# Nanobody design against a bdelloid LYR motif protein

The target is LYR motif-containing protein 2 from bdelloid rotifers (Bdelloidea), and the binder is a 112-residue nanobody.

Target sequence: MNQLSLKHFIVRSQVVALYRDIMRTLLKIDDQDYRKEMREWARTEFNRCRKLTDLGEIRTQVALGRRHLNELKLTMQMAS

Starting nanobody: EVQLVESGGGLVQAGGSLRLSCVASGISSIKYWMAWYRQPPGNERDWVATIISKGTAYADSVKGRFTVSRDNAKNTLYLQMNSLEPEDTATYYCWDFRHRIWGQGTLVTVSS

Predicted structure:
Amino acid sequence: MNQLSLKHFIVRSQVVALYRDIMRTLLKIDDQDYRKEMREWARTEFNRCRKLTDLGEIRTQVALGRRHLNELKLTMQMAS
Amino acid sequence: EVQLVESGGGLVQAGGSLRLSCVASGISSIKYWMAWYRQPPGNERDWVATIISKGTAYADSVKGRFTVSRDNAKNTLYLQMNSLEPEDTATYYCWDFRHRIWGQGTLVTVSS
Repeated sequence: MNQLSLKHFIVRSQVVALYRDIMRTLLKIDDQDYRKEMREWARTEFNRCRKLTDLGEIRTQVALGRRHLNELKLTMQMAS
Repeated sequence: EVQLVESGGGLVQAGGSLRLSCVASGISSIKYWMAWYRQPPGNERDWVATIISKGTAYADSVKGRFTVSRDNAKNTLYLQMNSLEPEDTATYYCWDFRHRIWGQGTLVTVSS
């Protein structure tokens, strides 16, 4: 059994889950131009993360992405 | 190309106020998703505040004392800092999530 392949599969699943959560959050943005810009950003970040091969770097990007998503969600909750 | 330039930092006594500015070239970045971060001496960058098209949020340590705002006509992001404490001493950076760029930073020193 290739332990490195299993670890990469688990971490890549976390990248997919993060991207799904980001896209779901961005759909709540009412301004169509703003929503489109943010979705294009998210797609670019997802594709960049999918190309990473270093396990530590992928874990770092997932953690940072989760922090940024939480900050965004909080900001959207406080919106007037 | 997008460039961010922070200004307004300086030396201030505890209890004082400062207003930081972040001027962006490449106009569209200010409208969307911007943030202020700070880096205390010898420490990592910490989140301070975020602004989106119709919303703001703050780190717990600065709520009620700091206010983020923007002027889209001047392409400028602001951070009003009131009731400053020595723990607020840091280099303050603005961040553009869309283009993934930082400014050069502006140093704020709060003395006792």

Numbering runs sequentially along each chain, with no antibody scheme. The site is mostly helical: target Y34, M38, W41, L72, L74, T75 and M76 offer greasy surface, with H68 and charged D31, E37, E45, R48 and E71 nearby. All mutations are in the nanobody, and each step is compared with the parent sequence, the best design up to that point. Structures and outcomes alike come from computation, with nothing measured at the bench.

## 1. W33Y/I52L/R100K

In CDR1, W33 lies against target M38, W41 and L72. I52 in CDR2 meets target Y34, L72, T75 and M76, while R100 in CDR3 forms a salt bridge with target E45, close to the like-charged R48.

The variant is a poorer predicted binder, and its position on the target is uncertain. These swaps look conservative, but each changes a contacting side chain's shape or reach.

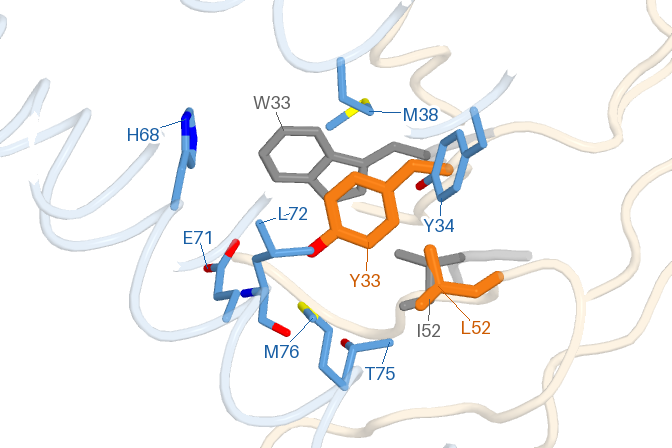
W33Y and I52L near target M38, L72 and T75, with old side chains gray, new ones orange and target residues blue. Here and below, any dashes link polar atoms that lie close in one sampled model; the text follows the consensus of the predictions, so the two can differ.

## 2. W33F/A57S

W33 covers the target's M38/W41/L72 patch, and A57 in CDR2 rests on target L74 and T75.

Predicted binding is reduced, with no reliable complex to inspect. Phenylalanine may cover too little of the patch, though serine's added polarity could also matter.

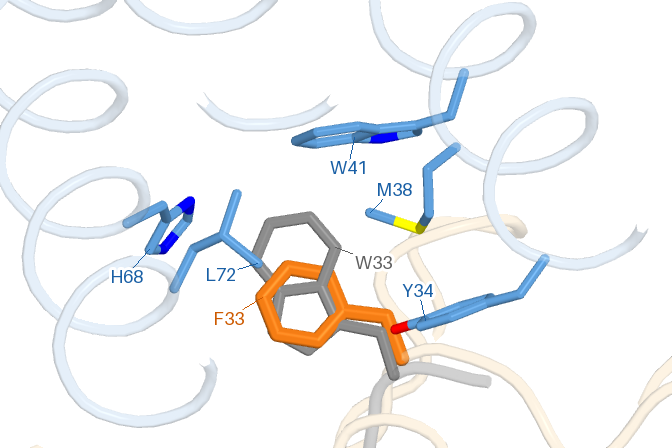
W33F beside target M38, W41 and L72.

## 3. W33F/I52L/F97L

W33 and I52 both touch target L72. F97 in CDR3 leans on target H68 and makes a backbone hydrogen bond to target W41.

The modelled interaction gets weaker and the docking is unclear. All three residues stay hydrophobic, so shape probably counts as well as greasiness.

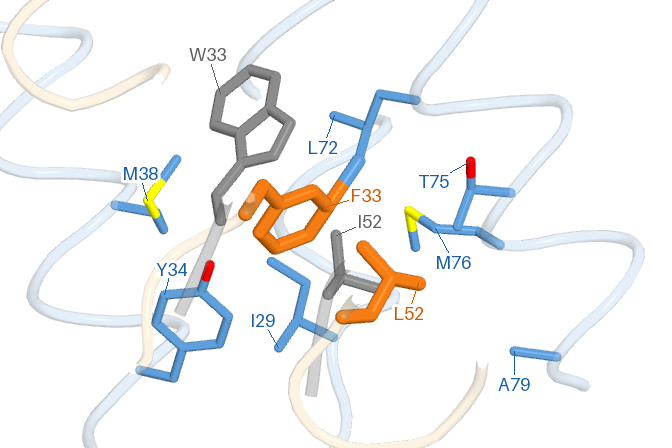
W33F and I52L near target Y34, M38, L72 and M76.

## 4. I52N/F97W

I52 sits among target Y34, L72, T75 and M76, and F97 contacts target W41 and H68.

This is a predicted loss, without a trustworthy structure. An amide may be poorly suited to those nonpolar neighbours, or the larger ring at 97 may not fit.

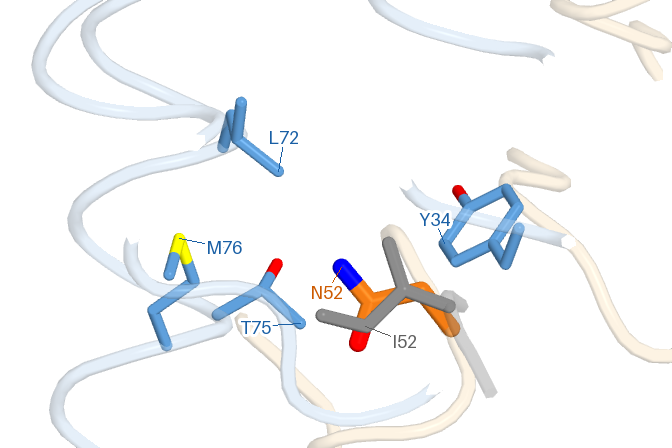
I52N among target Y34, L72, T75 and M76.

## 5. I52S/G55M/A57N

All three CDR2 residues border target T75: I52 and A57 press against it, while G55 only grazes it and target A79.

The variant is predicted to bind more weakly, and its orientation is unresolved. Serine removes most of I52's hydrophobic bulk, and the larger residues may crowd the loop.

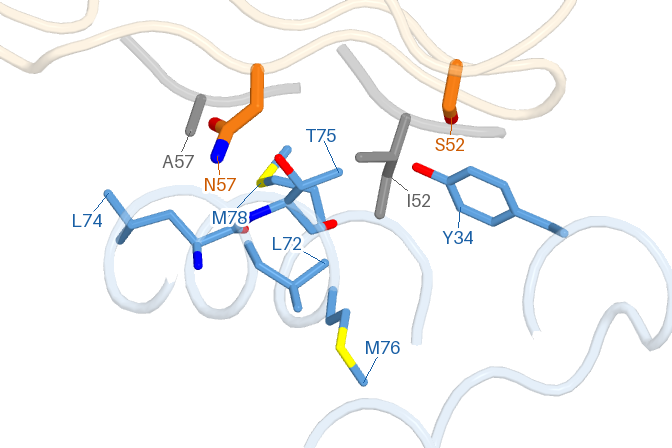
A57N and I52S near target L72, L74, T75 and M76.

## 6. Y32L/S53M

Y32 in CDR1 lies along target Y34 and E37, with a backbone hydrogen bond to Y34. S53 in CDR2 also touches that tyrosine.

Predicted binding drops, and no dependable arrangement emerges. Two aliphatic side chains may be a poor match for this acidic edge of the site.

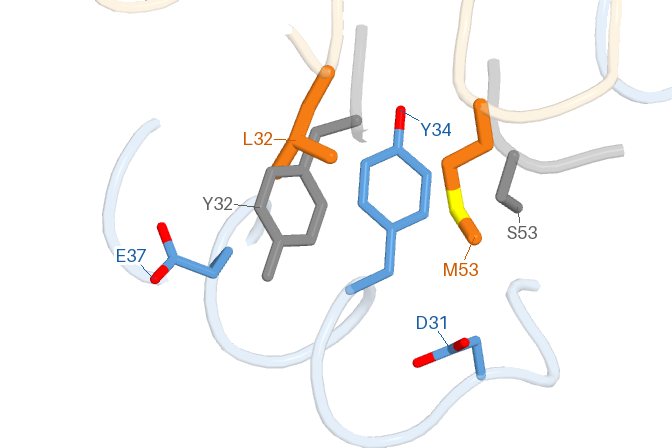
Y32L and S53M beside target D31, Y34 and E37.

## 7. I52W/S53R

I52 and S53 share target Y34, and I52 also reaches target L72, T75 and M76.

The result is a poorer predicted binder with no clear placement. Tryptophan may be too bulky at 52, which would mask any benefit from arginine near target D31.

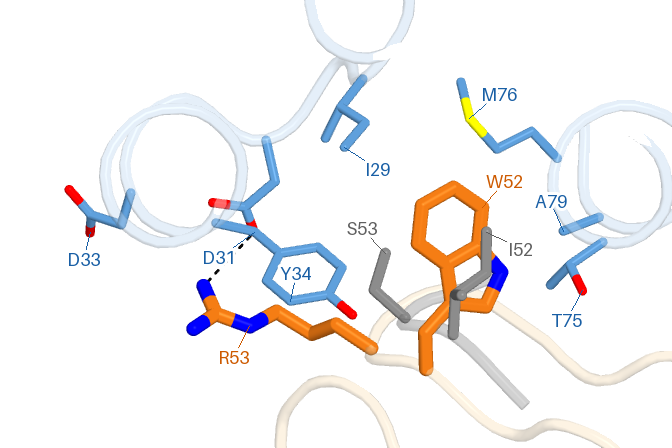
I52W and S53R near target D31, Y34, T75 and M76.

## 8. Y32K/G55Y

Y32 contacts target Y34 and E37, whereas G55 just skims target T75 and A79.

Predicted binding is essentially unchanged, and the parent sequence stays. Lysine could pair with target E37, but the complex is too uncertain to tell.

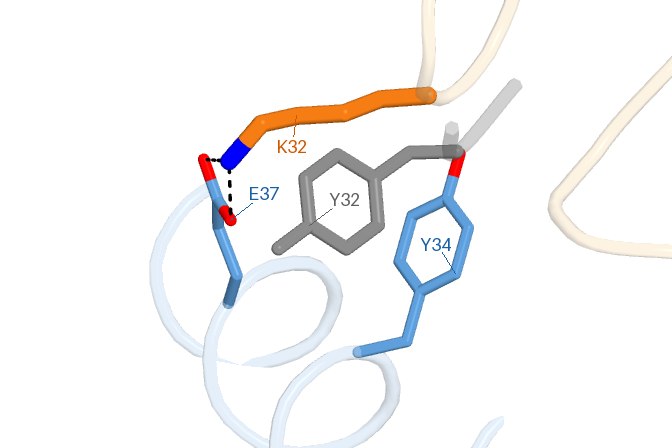
Y32K next to target Y34 and E37.

## 9. Y32R/S53K

Y32 and S53 both rest against target Y34, with Y32 also meeting target E37.

This is a predicted gain, and the variant becomes the parent sequence. R32 gives up the Y34 contacts but forms a salt bridge with target E37. K53 lies against target D31 and Y34, making a salt bridge to the former and a backbone hydrogen bond to the latter. Charge complementarity is the likely reason, though the two mutations cannot be separated.

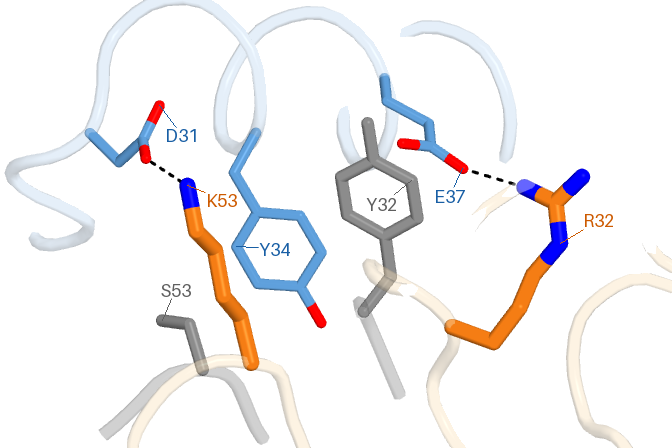
Y32R and S53K with target D31, Y34 and E37.

## 10. W33Y/T56N/F97Y

W33 and F97 both engage target W41, while T56 in CDR2 brushes target T75.

The modelled interaction gets much weaker, and the nanobody has no well-defined position. Both tyrosines keep an aromatic ring, but their hydroxyls may be costly to bury.

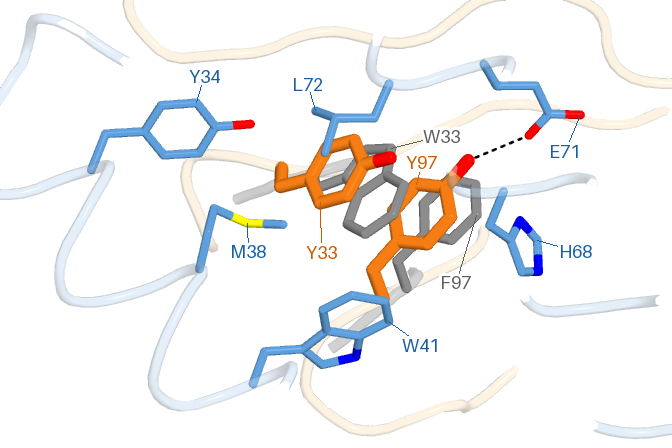
W33Y and F97Y near target M38, W41, H68 and L72.

## 11. K31V/W33N/K54L

K31 in CDR1 lightly touches target E37, W33 covers the hydrophobic patch, and K54 in CDR2 has no consistent partner.

A large predicted loss follows, with no credible docking. Replacing W33 with a small polar residue is the obvious suspect, although two positive charges also disappear opposite an acidic surface.

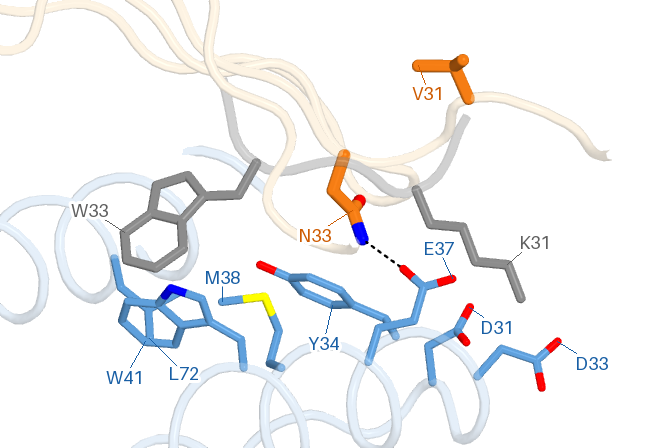
W33N and K31V near target E37, M38, W41 and L72.

## 12. K31R/R32Y/A57G

K31 grazes target E37, R32 forms a salt bridge with it, and A57 sits on target L74 and T75.

The variant is predicted to bind far more tightly and takes over as the parent sequence. The restored Y32 regains its backbone hydrogen bond to target Y34 and spreads across Y34, E37, M38 and W41, more than it reached at the start. Framework Y37 now packs against target E71, while R31 and G57 only brush target Y34 and T75, respectively.

Broad aromatic packing may be worth more than R32's salt bridge, and glycine may let the surfaces settle closer, but neither effect is isolated.

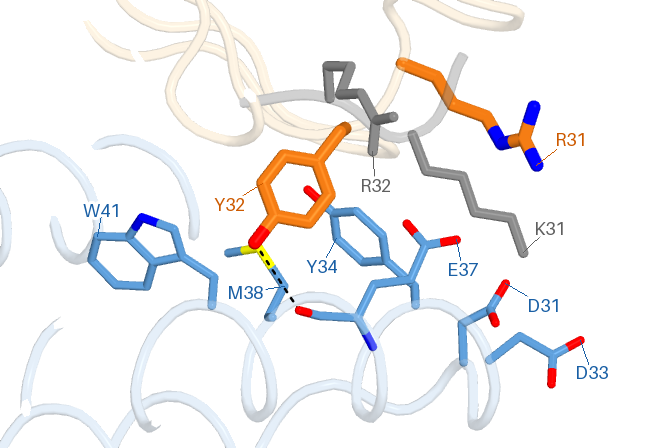
R32Y and K31R near target Y34, E37, M38 and W41.

## 13. G57N/F97W

G57 has slight contact with target T75, and F97 meets target W41 and H68.

Predicted binding is sharply reduced, leaving the geometry uncertain. Both mutations add bulk, and each appeared in an earlier loss, so either could be responsible.

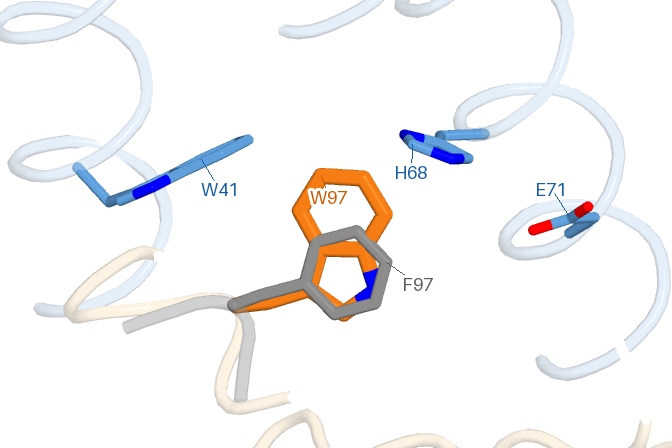
F97W beside target W41, H68 and E71.

## 14. Y32R/T50I/R100K

Y32 spans target Y34, E37, M38 and W41. T50 in CDR2 touches target T75, and R100 pairs with target E45.

This is a much poorer predicted binder, with no reliable model of its contacts. Arginine at 32 was part of the gain in step 9, but here it replaces a more extensively packed ring. The other two mutations may also contribute.

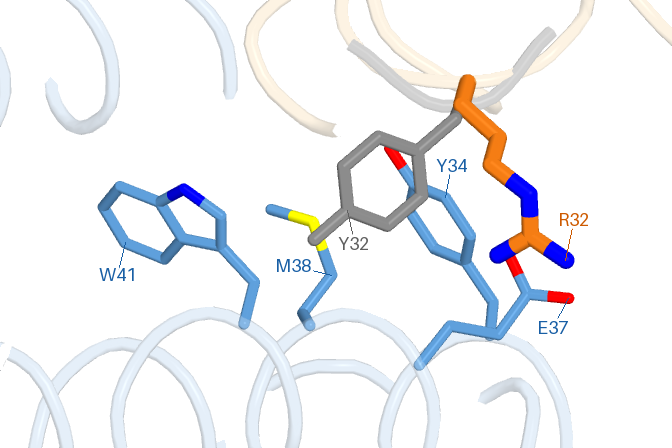
Y32R with target Y34, E37, M38 and W41, the variant superimposed on the parent's pose.

## 15. Y32A/I52V/R100P

Y32 lies across target Y34, E37, M38 and W41, I52 meets target L72 and T75, and R100 bridges to target E45.

The predicted loss is large and the placement doubtful. Packing surface and a positive charge are removed together, while proline may also distort CDR3.

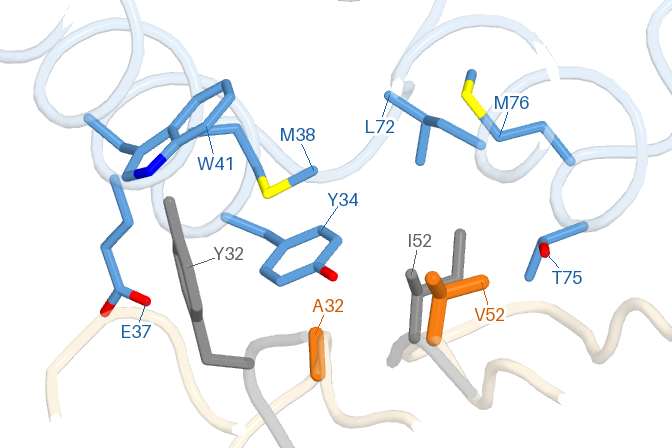
Y32A and I52V near target Y34, W41, L72 and T75, overlaid on the parent's pose.

## 16. W33F/F97I

W33 contacts target M38, W41 and L72, and F97 contacts target W41 and H68.

The variant is predicted to bind much more weakly, with no settled orientation. Shrinking both residues probably leaves the area around target W41 underfilled.

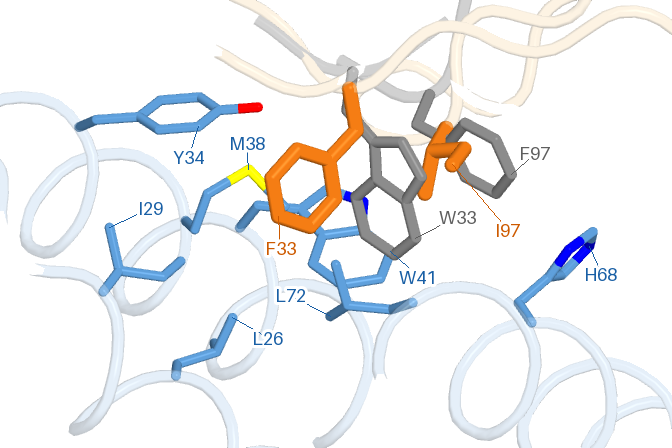
W33F and F97I near target M38, W41, H68 and L72.

## 17. Y32W/T50S/I51L

Y32 covers target Y34, E37, M38 and W41. In CDR2, T50 rests on target T75, while I51 makes no lasting contact.

Predicted binding is improved, making this the new parent sequence. W32 keeps the tyrosine's contacts and adds a hydrogen bond to target E37. S50 still meets target T75, L51 grazes it, and T56 gains a backbone-to-backbone hydrogen bond with it. The gain could come from the indole, which combines a broad face with a hydrogen bond donor, from a better-seated CDR2, or from both.

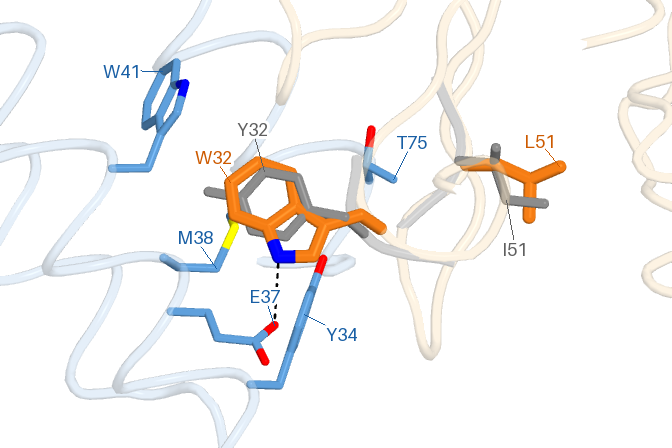
Y32W and I51L with target Y34, E37, M38, W41 and T75.

## 18. G55H/T56H

G55 skims target T75, and T56 bonds to it backbone to backbone.

The modelled interaction gets weaker. H55 lies against target T75 and M76, and I52 picks up target Y34, but H56 loses the backbone bond and only brushes target L74, T75 and Q77. Also gone are W32's backbone bond to target Y34, I52's contact with target L72 and K53's packing against target D31. The added bulk seems to shift the loop at its neighbours' expense.

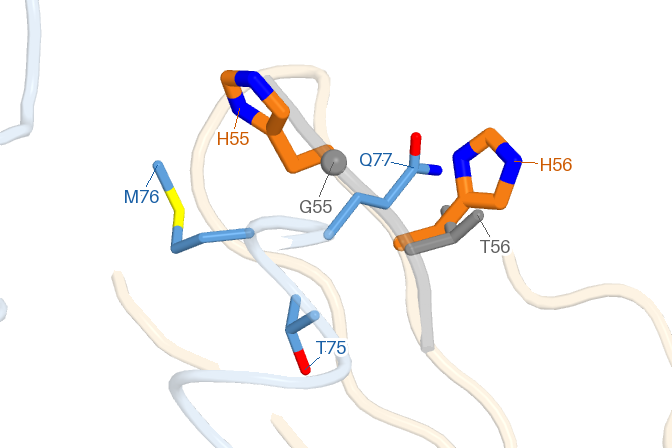
T56H and G55H beside target T75, M76 and Q77.

## 19. G55A/F97K/R100I

G55 grazes target T75. F97 lies against target W41 and H68, with a backbone bond to W41, and R100 forms its salt bridge with target E45.

Predicted binding falls steeply. K97 hydrogen bonds to target H68 and forms a salt bridge with target E71, but abandons target W41. I100 has no stable partner. A55 presses against target T75, while T56 loses its backbone bond there. The new interactions apparently cannot repay the lost aromatic packing, E45 pairing and backbone bonds.

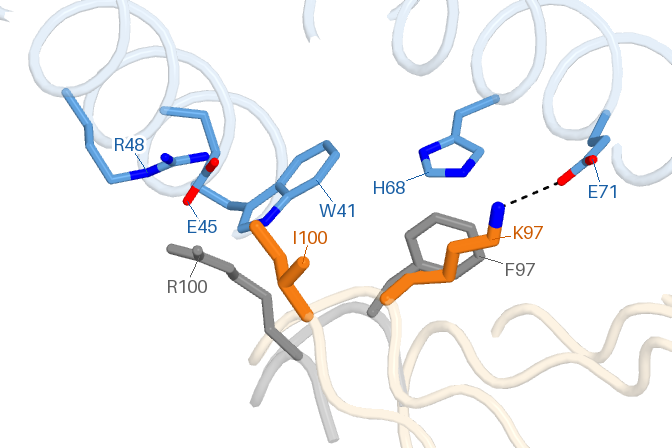
F97K and R100I near target W41, E45, R48, H68 and E71.

## What the predictions favor

The best design comes from step 17 and carries K31R/Y32W/T50S/I51L/S53K/A57G. It is a far better predicted binder than the start, with a confidently modelled interface.

Final nanobody: EVQLVESGGGLVQAGGSLRLSCVASGISSIRWWMAWYRQPPGNERDWVASLIKKGTGYADSVKGRFTVSRDNAKNTLYLQMNSLEPEDTATYYCWDFRHRIWGQGTLVTVSS

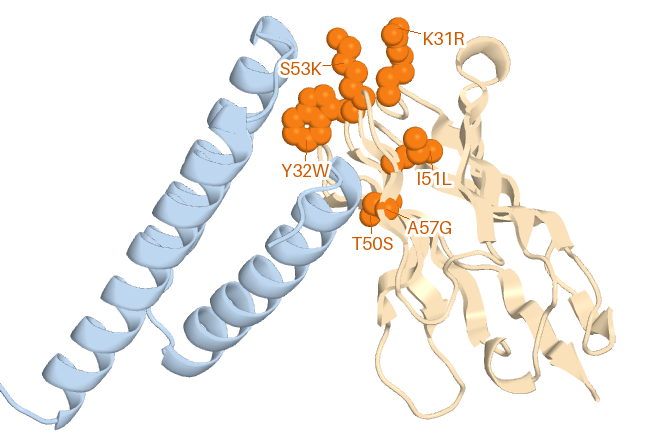
The final complex, with the target pale blue, the nanobody pale orange and side chains that differ from the start as orange spheres.

Because mutations always came in groups, these preferences are inferences. The predictions favor an aromatic core in the nanobody: W32 across target Y34, E37, M38 and W41, W33 over target M38, W41 and L72, and F97 against target W41 and H68. I52 adds a branched hydrophobe at target L72, T75 and M76, and framework Y37 and W47 cover target E71 and L74.

Around that core, they favor positive side chains facing the target's acids: K53 to D31, R98 to E37 and R100 to E45. Near target T75, compact residues at nanobody positions 50 and 55 to 57 seem to suit the close backbone approach.

Avoid crowding that loop or trading core packing for a salt bridge. Be wary of even conservative swaps at W33, I52, F97 and R100, since every variant that changed one of them is a poorer predicted binder than its parent.